The target is ornithine carbamoyltransferase.

Target sequence: MPITNHQLPKLKVVFLGEGNNVANSWILGAGILGLNLTICAPQGYEPDKKIYQEGKKIAQKTGAKITVSDNPQEAVKNADILYTDVWVSMSDEKKVDLEERRKIFQPYQLNTQLLNKAKPNCKVMHCLPAHRGEEITDEVMDGPNSIVFDQAENRLHLQKALLVQLLE

Starting binder: SEFRRRVLRRLRNLLREFLRIDARRYGDEEYPDFTDDDAGLREYLRYLSRRRPDEVPAILNVVSDLADIFLEFGADDD

Predicted starting complex, target first:
């Protein structure tokens, strides 16, 4: 498959946050593409075990390394990409103690301190929409490493083009 | 542009691989066998939208975000 060509370098991607459906999709995508992915999540918030094991099976075929960590300070070291998502989804807002959730996830905030441990040219991405000041700070989201706005623009164009192609 | 068409082709192929793995993982034997043709892929996306509506946005967003990685780190521009 042309997806796993030799032109894409072996990147280190770190997903900071809960092992949710977005993290699950990253696990599968990284496995397919041969990317090194760490899901960096608090204990009790790890990705789905079945999806994690499936991703590792795919990764054996492509040479990807897929891991889970609860230590963001170590996990982000030398990362090429830092990717994050909201700490509480809209569907969960009424089901969780928001203040407790914020305390649990605060060490996983994508801020300047964490970003400085990554590679100097690390790219910052977000699932979107973002809760500024929670999972990502204004300084990082608006900073020179962020491609979040390009990401949002490209998402609109690429998904429209893909769906038009498929629905024709 | 030729670059955009090349990115779209890679996106479509990645989406197919992603969805093949997803279908096997959930044991969707009722799902029509899809291969490289767009009609099968389209039918599975419609099926998935009805059965697991939260999964489709996550899959599409991640597939799009992987395309951004090709734009940032692709060999032709590095």
């Amino acid at each position: 498959m042309p997806i796993t060509n030799h032109q894409l370098p072996k990147l280190k991607v770190v997903f900071l946050g809960e092992g949710n459906n977005v993290a699950n999709s990253w696990i599968l995508g990284a496995g397919i593409l041969g990317l090194n992915l760490t899901i960096c999540a608090p204990q009790g918030y790890e990705p789905d075990k079945k999806i994690y094991q499936e991703g590792k099976k795919i990764a054996q075929k492509t040479g990807a390394k897929i891991t889970v960590s609860d230590n963001p300070q170590e996990a982000v070291k030398n990362a090429d990409i830092l990717y994050t998502d909201v700490w509480v989804s809209m569907s969960d807002e009424k089901k969780v103690d928001l203040e407790e959730r914020r305390k649990i996830f605060q060490p996983y905030q994508l801020n300047t301190q964490l970003l400085n441990k990554a590679k100097p040219n690390c790219k910052v991405m977000h699932c979107l929409p973002a809760h500024r000041g929670e999972e990502i700070t204004d300084e990082v989201m608006d900073g020179p490493n962020s491609i979040v706005f390009d990401q949002a623009e490209n998402r609109l164009h690429l998904q429209k083009a893909l769906l038009v192609q498929l629905l024709e | 542009s030729e670059f955009r068409r090349r990115v779209l082709r890679r996106l479509r192929n990645l989406l197919r691989e992603f969805l093949r793995i997803d279908a096997r993982r959930y044991g969707d034997e009722e799902y029509p066998d899809f291969t490289d043709d767009d009609a099968g892929l389209r039918e599975y996306l419609r099926y998935l939208s009805r059965r697991r509506p939260d999964e489709v946005p996550a899959i599409l967003n991640v597939v799009s975000d992987l395309a951004d990685i090709f734009l940032e780190f692709g060999a032709d521009d590095d």

Every structure and effect described here was computed rather than measured.

## Step 1: E17I, A75S, D76N

The binder's Glu17 grazed target Ile32, while its Ala75 and Asp76 had no stable partners. The mutations were predicted to spare affinity, so the starting design remained the incumbent. Ile17 packed against target Ile32 and Ser75 made a backbone hydrogen bond to target Gln7, but these additions were apparently too peripheral to matter.

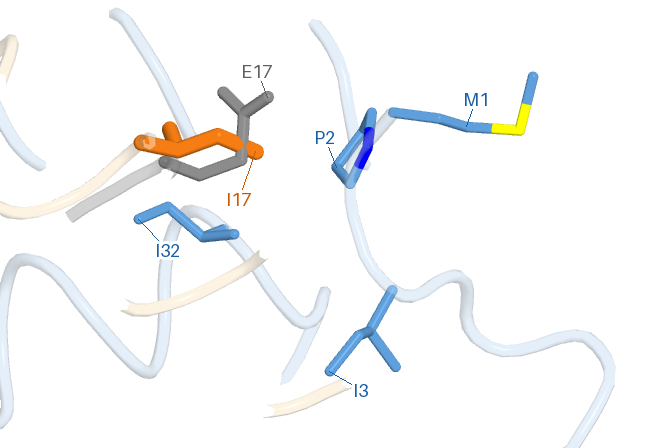
E17I near target Ile3 and Ile32, with the old side chain gray, the new one orange and target residues blue. The close-ups each come from a single predicted structure, whose polar contacts are dashed; a bond that most other predictions lack is treated as absent in the text.

## Step 2: I21H, A58Y

Binder Ile21 lay against target Leu28, Ile32 and Ile58, and binder Ala58 against target Asn21 and Val22. Under these mutations, modelled binding was essentially unaffected, and the incumbent stayed. His21 kept target Ile58 and hydrogen-bonded to target Glu54, perhaps offsetting lost packing. Tyr58 found no lasting partner.

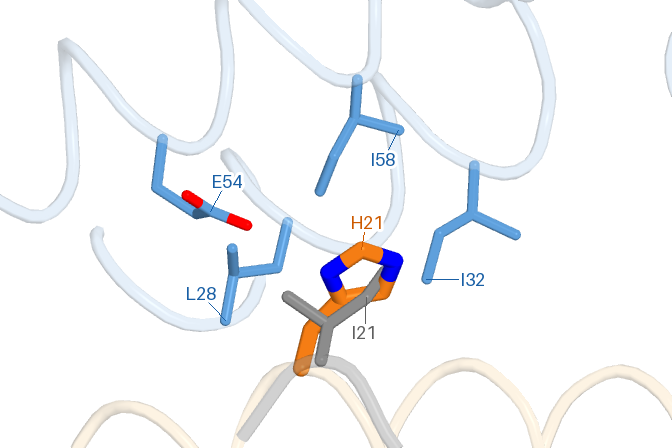
I21H with target Leu28, Ile32, Glu54 and Ile58.

## Step 3: R10S, L45D, N61D

Binder Asn61 hydrogen-bonded to target Arg155 and Gln159. Binder Arg10 skimmed target Asn5 and Gln7, and binder Leu45 skimmed target Leu166. Grafting the mutations onto the incumbent loosened its predicted grip, and they were discarded. No reliable binding geometry emerged, leaving the cause uncertain, though a carboxylate at 45 may be poorly suited to the neighboring target leucine.

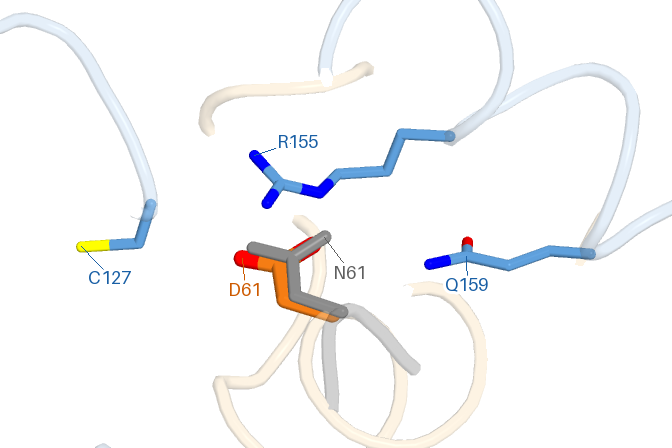
N61D with target Cys127, Arg155 and Gln159.

## Step 4: L66Y, A75T, D76A

Binder Leu66 nestled against target Trp26, Gly29 and Leu33, while binder Ala75 and Asp76 were unengaged. The variant was expected to roughly match the incumbent, which was retained. Tyr66 packed only against target Leu33, Thr75 brushed target Gln7, and binder Phe73 reached target Asp80. The larger ring seemed tolerated without adding useful packing.

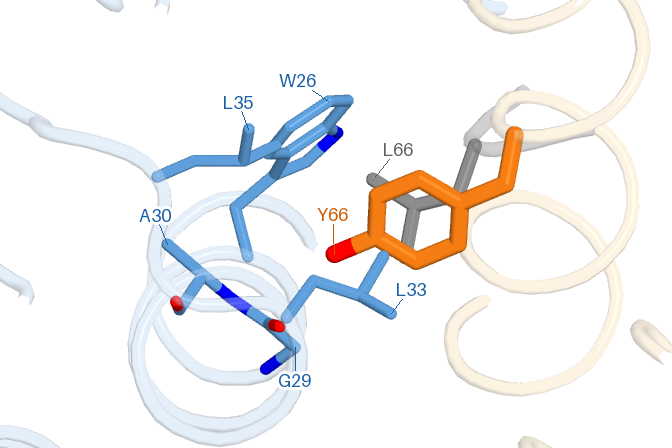
L66Y with target Trp26, Gly29 and Leu33.

## Step 5: L45Q, E72D, F73W

Binder Glu72 formed a salt bridge with target Lys123 and touched Ile147. Binder Phe73 rested on target Pro9, Leu11, Ile81 and Lys123, and binder Leu45 grazed target Leu166. By the model's reckoning, the variant was a weaker binder than the incumbent, and it was dropped.

The binder shifted, leaving Asp72 without a partner, Trp73 just reaching target Asn121 and Gln45 skimming target Leu167. Binder Arg42 lost its hydrogen bond to the backbone of target Leu166. Aspartate may have been too short, or tryptophan too bulky, to preserve the fit.

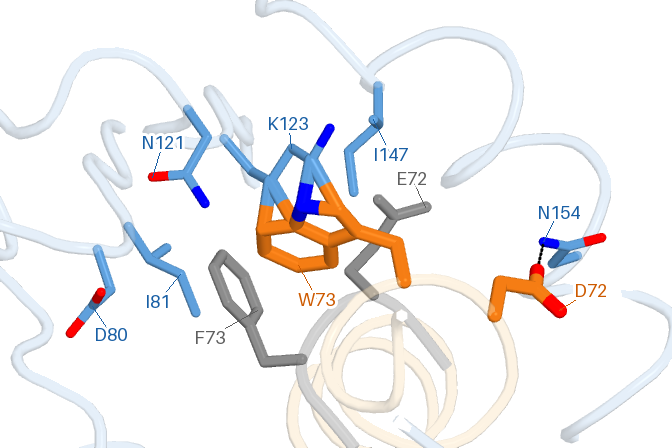
F73W and E72D near target Ile81, Asn121, Lys123 and Ile147, with the old binder laid onto the new pose.

## Step 6: L14N, L41M, D65E

Binder Leu14 covered target Ile32 and Leu33, and binder Leu41 met target Leu166. Binder Asp65 hydrogen-bonded to target Tyr83 and Gln151 and paired with Arg155. The mutations compromised predicted affinity and were rejected. The complex could not be modelled with confidence. Plausibly, polar asparagine suited the hydrophobic patch poorly, or the longer glutamate overshot aspartate's partners.

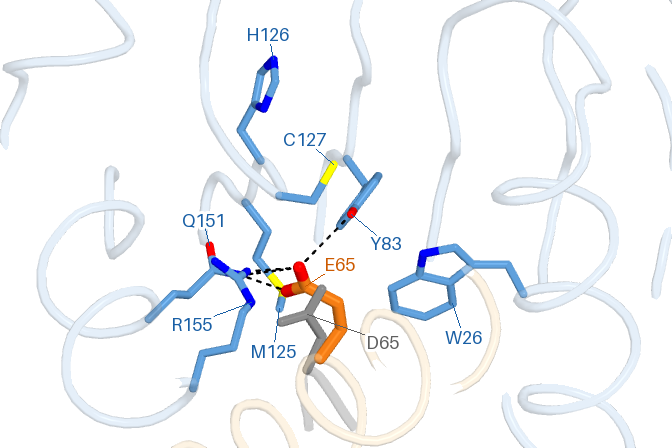
D65E with target Tyr83, Gln151 and Arg155.

## Step 7: F18L, L71I, A75T

Binder Phe18 spanned target Ser25, Leu28, Gly29 and Ile32. Binder Leu71 brushed target Asn154, and binder Ala75 was free. Under these mutations, computed binding was about the same, so the incumbent stood. Leu18 retained only target Leu28, while Ile71 and Thr75 made glancing contacts. The aromatic ring at 18 thus appeared dispensable.

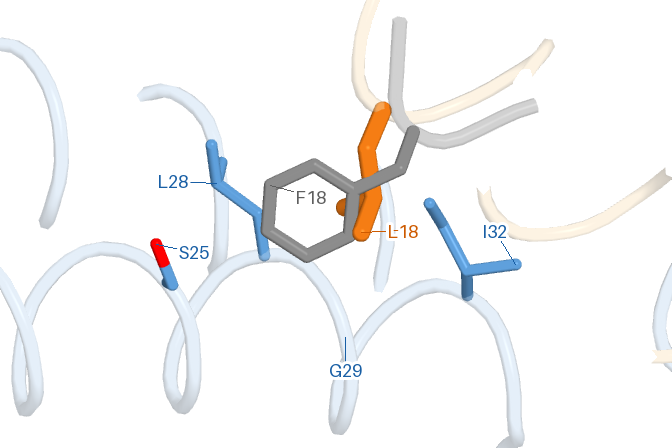
F18L with target Ser25, Leu28, Gly29 and Ile32.

## Step 8: R42F, F73M

Binder Arg42 lay along target Leu166 and Leu167, hydrogen-bonding to the former's backbone. Binder Phe73 occupied the patch around target Leu11 and Ile81. Grafting in the pair left the predicted grip largely unchanged, and neither was kept. Phe42 held target Leu167 and Met73 held target Leu11, suggesting that neither the hydrogen bond nor the ring at 73 was essential.

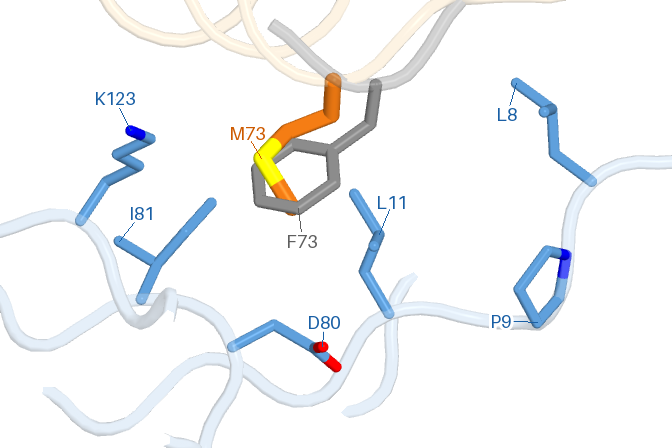
F73M with target Pro9, Leu11, Ile81 and Lys123.

## Step 9: F18M, E72R

Binder Phe18 lay across the target helix from Ser25 to Ile32, and binder Glu72 contacted target Lys123 and Ile147. The variant was predicted to outperform the incumbent by a wide margin, and replaced it.

Met18 packed against target Ser25 and Leu28, while Arg72 kept target Ile147 but lost the salt bridge. Elsewhere, binder Ile21, Arg25 and Val62 gained contact with target Glu54, Asp48 and Val22, respectively. Flexible methionine may have let the helices settle, and arginine may have suited nearby target Asp150, but neither mutation was tested alone.

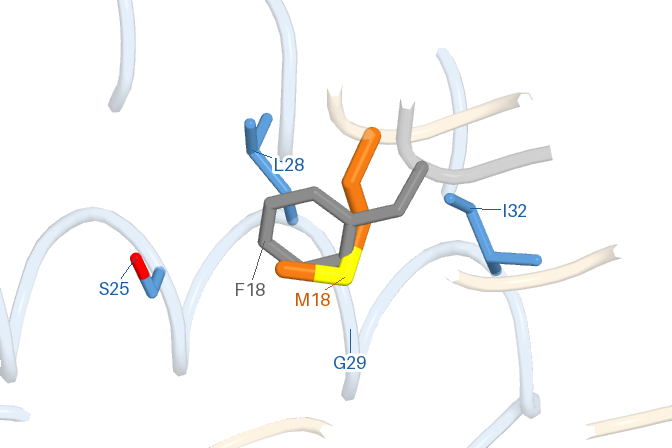
F18M with target Ser25, Leu28, Gly29 and Ile32.

## Step 10: R25Y, D65S, L71I

Binder Arg25 paired with target Asp48 and lay along Lys50 and Ile51. Binder Asp65 engaged target Tyr83, Gln151 and Arg155, and binder Leu71 grazed target Leu158. By the model's reckoning, the variant bound about as well as the incumbent, which stayed.

Tyr25 preserved the packing and hydrogen-bonded to target Asp48. Ser65 kept the bond to target Gln151 and touched Trp26, while binder Arg72 gained a salt bridge to target Asp150. These interactions may have compensated for the lost charge pairs.

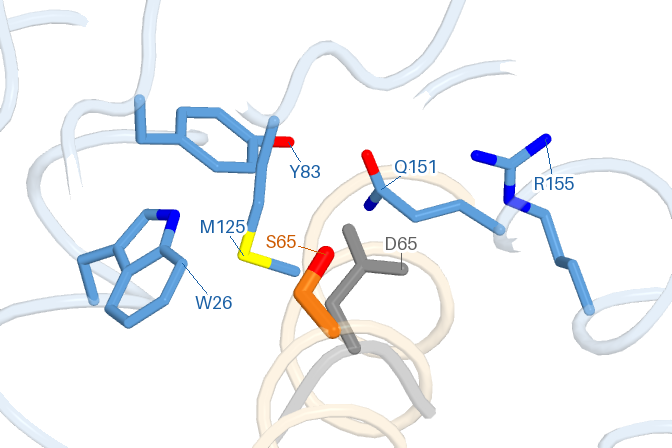
D65S with target Trp26, Tyr83, Gln151 and Arg155.

## Step 11: L60S, V62Q, D76Q

The backbone of binder Leu60 hydrogen-bonded to target Gln159. Binder Val62 sat against target Val22, Ser25 and Trp26, and binder Asp76 had no partner. The mutations severely compromised predicted affinity and were discarded. No dependable pose was found. Because earlier changes at 76 were tolerated, the likelier cause was the loss of hydrophobic side chains at 60, 62 or both.

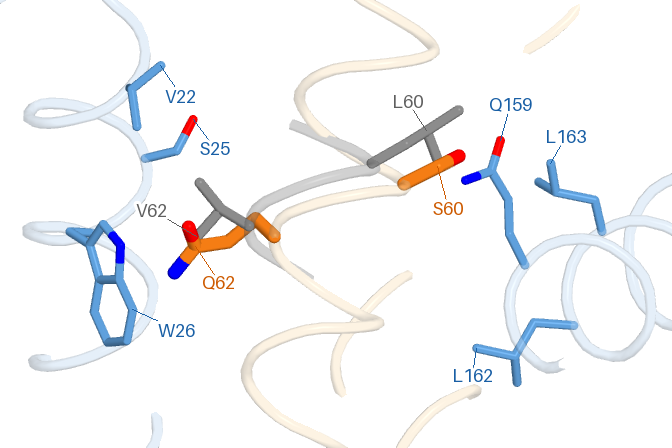
V62Q and L60S with target Val22, Trp26, Gln159 and Leu163.

## Step 12: I21M, V62S

Binder Ile21 touched target Leu28, Glu54 and Ile58, and binder Val62 touched target Val22, Ser25 and Trp26. Under these mutations, modelled binding was worse, and the incumbent remained. Met21 kept target Leu28 and Ile58, but Ser62 kept only target Ser25. Together with step 11, this suggested that position 62 needed a nonpolar side chain against the target's valine and tryptophan.

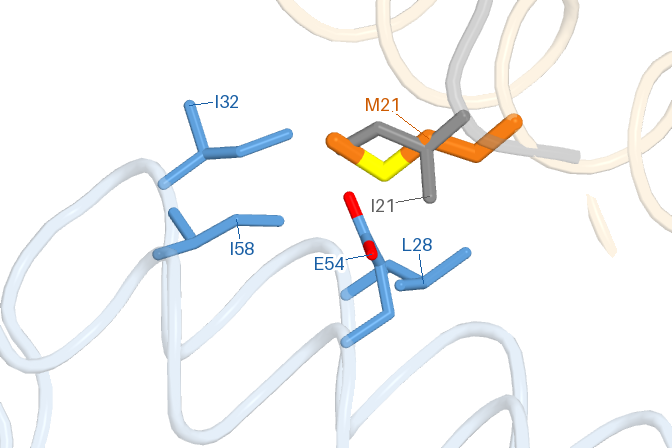
I21M with target Leu28, Ile32, Glu54 and Ile58.

## Step 13: D22E, R42A, F73M

Binder Asp22 skimmed target Ile51, binder Arg42 engaged target Leu166 and Leu167, and binder Phe73 rested on target Pro9 and Leu11. Grafting these mutations onto the incumbent improved its predicted grip, and all were carried forward.

Glu22 reached target Leu28 and Met73 kept target Leu11. Ala42 retained only faint contact, and binder Arg25 lost its salt bridge to target Asp48. Glutamate's extra methylene may have helped, but the contacts did not fully explain the gain.

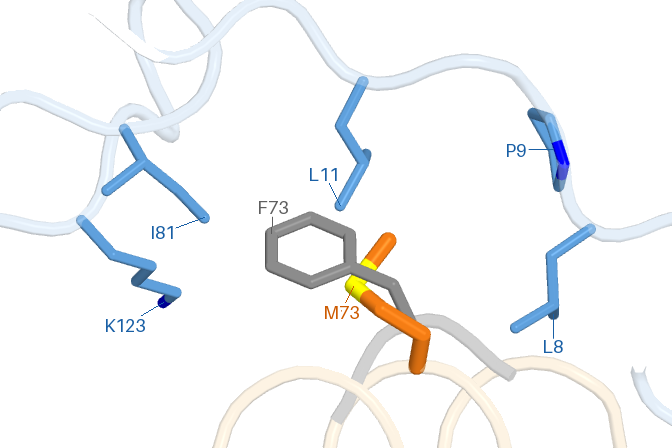
F73M with target Pro9, Leu11, Ile81 and Lys123.

## Step 14: L14I, E17N, E55S

Binder Leu14 fitted against target Gly29, Ile32 and Leu33. Binder Glu17 and Glu55 brushed target Ile32 and Asn21, respectively. The incumbent was expected to remain the better binder and was kept. Ile14 lost target Gly29, and binder Glu22 slipped off target Leu28, although binder Arg25 regained its salt bridge. Asn17 and Ser55 stayed marginal. As in step 6, leucine's shape at 14 may have been hard to replace.

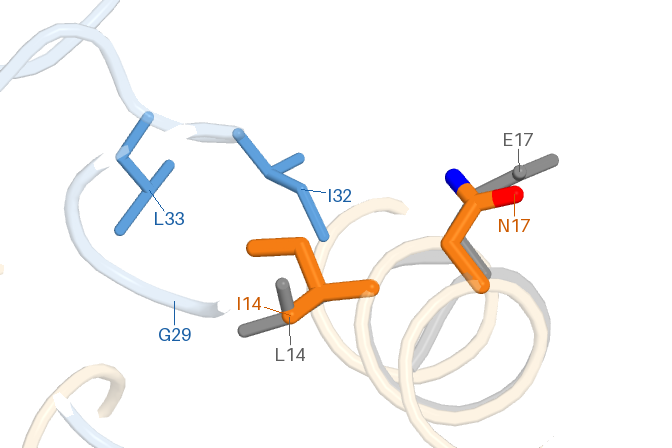
L14I and E17N with target Gly29, Ile32 and Leu33.

## Step 15: L45K, N61D, A75L

Binder Leu45 grazed target Leu163 and Leu166, and binder Ala75 was unengaged. Binder Asn61 lay against target Arg155 and hydrogen-bonded to Gln159. By the model's reckoning, the variant was a stronger binder, and it became the incumbent.

Asp61 kept its contacts and added a salt bridge to target Arg155. Lys45 packed against target Leu163, presumably through its long aliphatic stem, while Leu75 remained free. Charge pairing at 61 probably contributed, although N61D had also been in the step 3 variant, whose predicted loss may have come from the accompanying mutations or the earlier background.

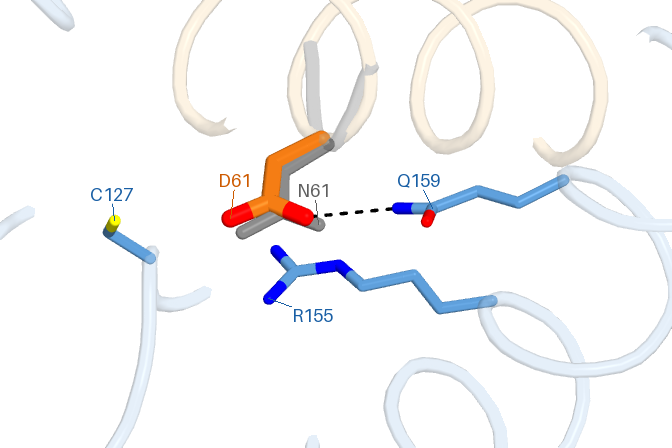
N61D with target Cys127, Arg155 and Gln159.

## What the target wants

The best design combined F18M, D22E, R42A, L45K, N61D, E72R, F73M and A75L. Its interface was confidently modelled, and it was predicted to bind far better than the starting design.

Final binder: SEFRRRVLRRLRNLLREMLRIEARRYGDEEYPDFTDDDAGLAEYKRYLSRRRPDEVPAILDVVSDLADIFLRMGLDDD

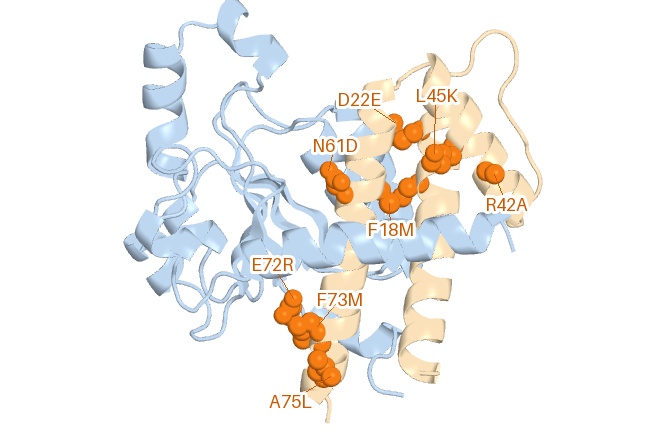
The final complex, with the target pale blue, the binder pale orange and side chains that differ from the start as orange spheres.

The predictions favored hydrophobic coverage of the target helix from Val22 to Leu33, chiefly by binder Leu14, Met18, Val62 and Leu66. Binder Ile69, Phe70 and Met73 extended that coverage toward target Leu8, Leu11 and Ile81. Alongside, binder Asp61 and Asp65 complemented target Arg155, although serine was tolerated at 65. Long side chains were favored at binder positions 22, 45 and 72, and the largest gain came from Met18 and Arg72 together. Binder positions 42, 71, 75 and 76 appeared permissive.

The predictions disfavored variants that replaced binder Leu14, made 60 or 62 polar, put aspartate or glutamine at 45, lengthened Asp65, or combined Asp72 with Trp73. Since mutations always came in groups, each of these preferences remained an inference.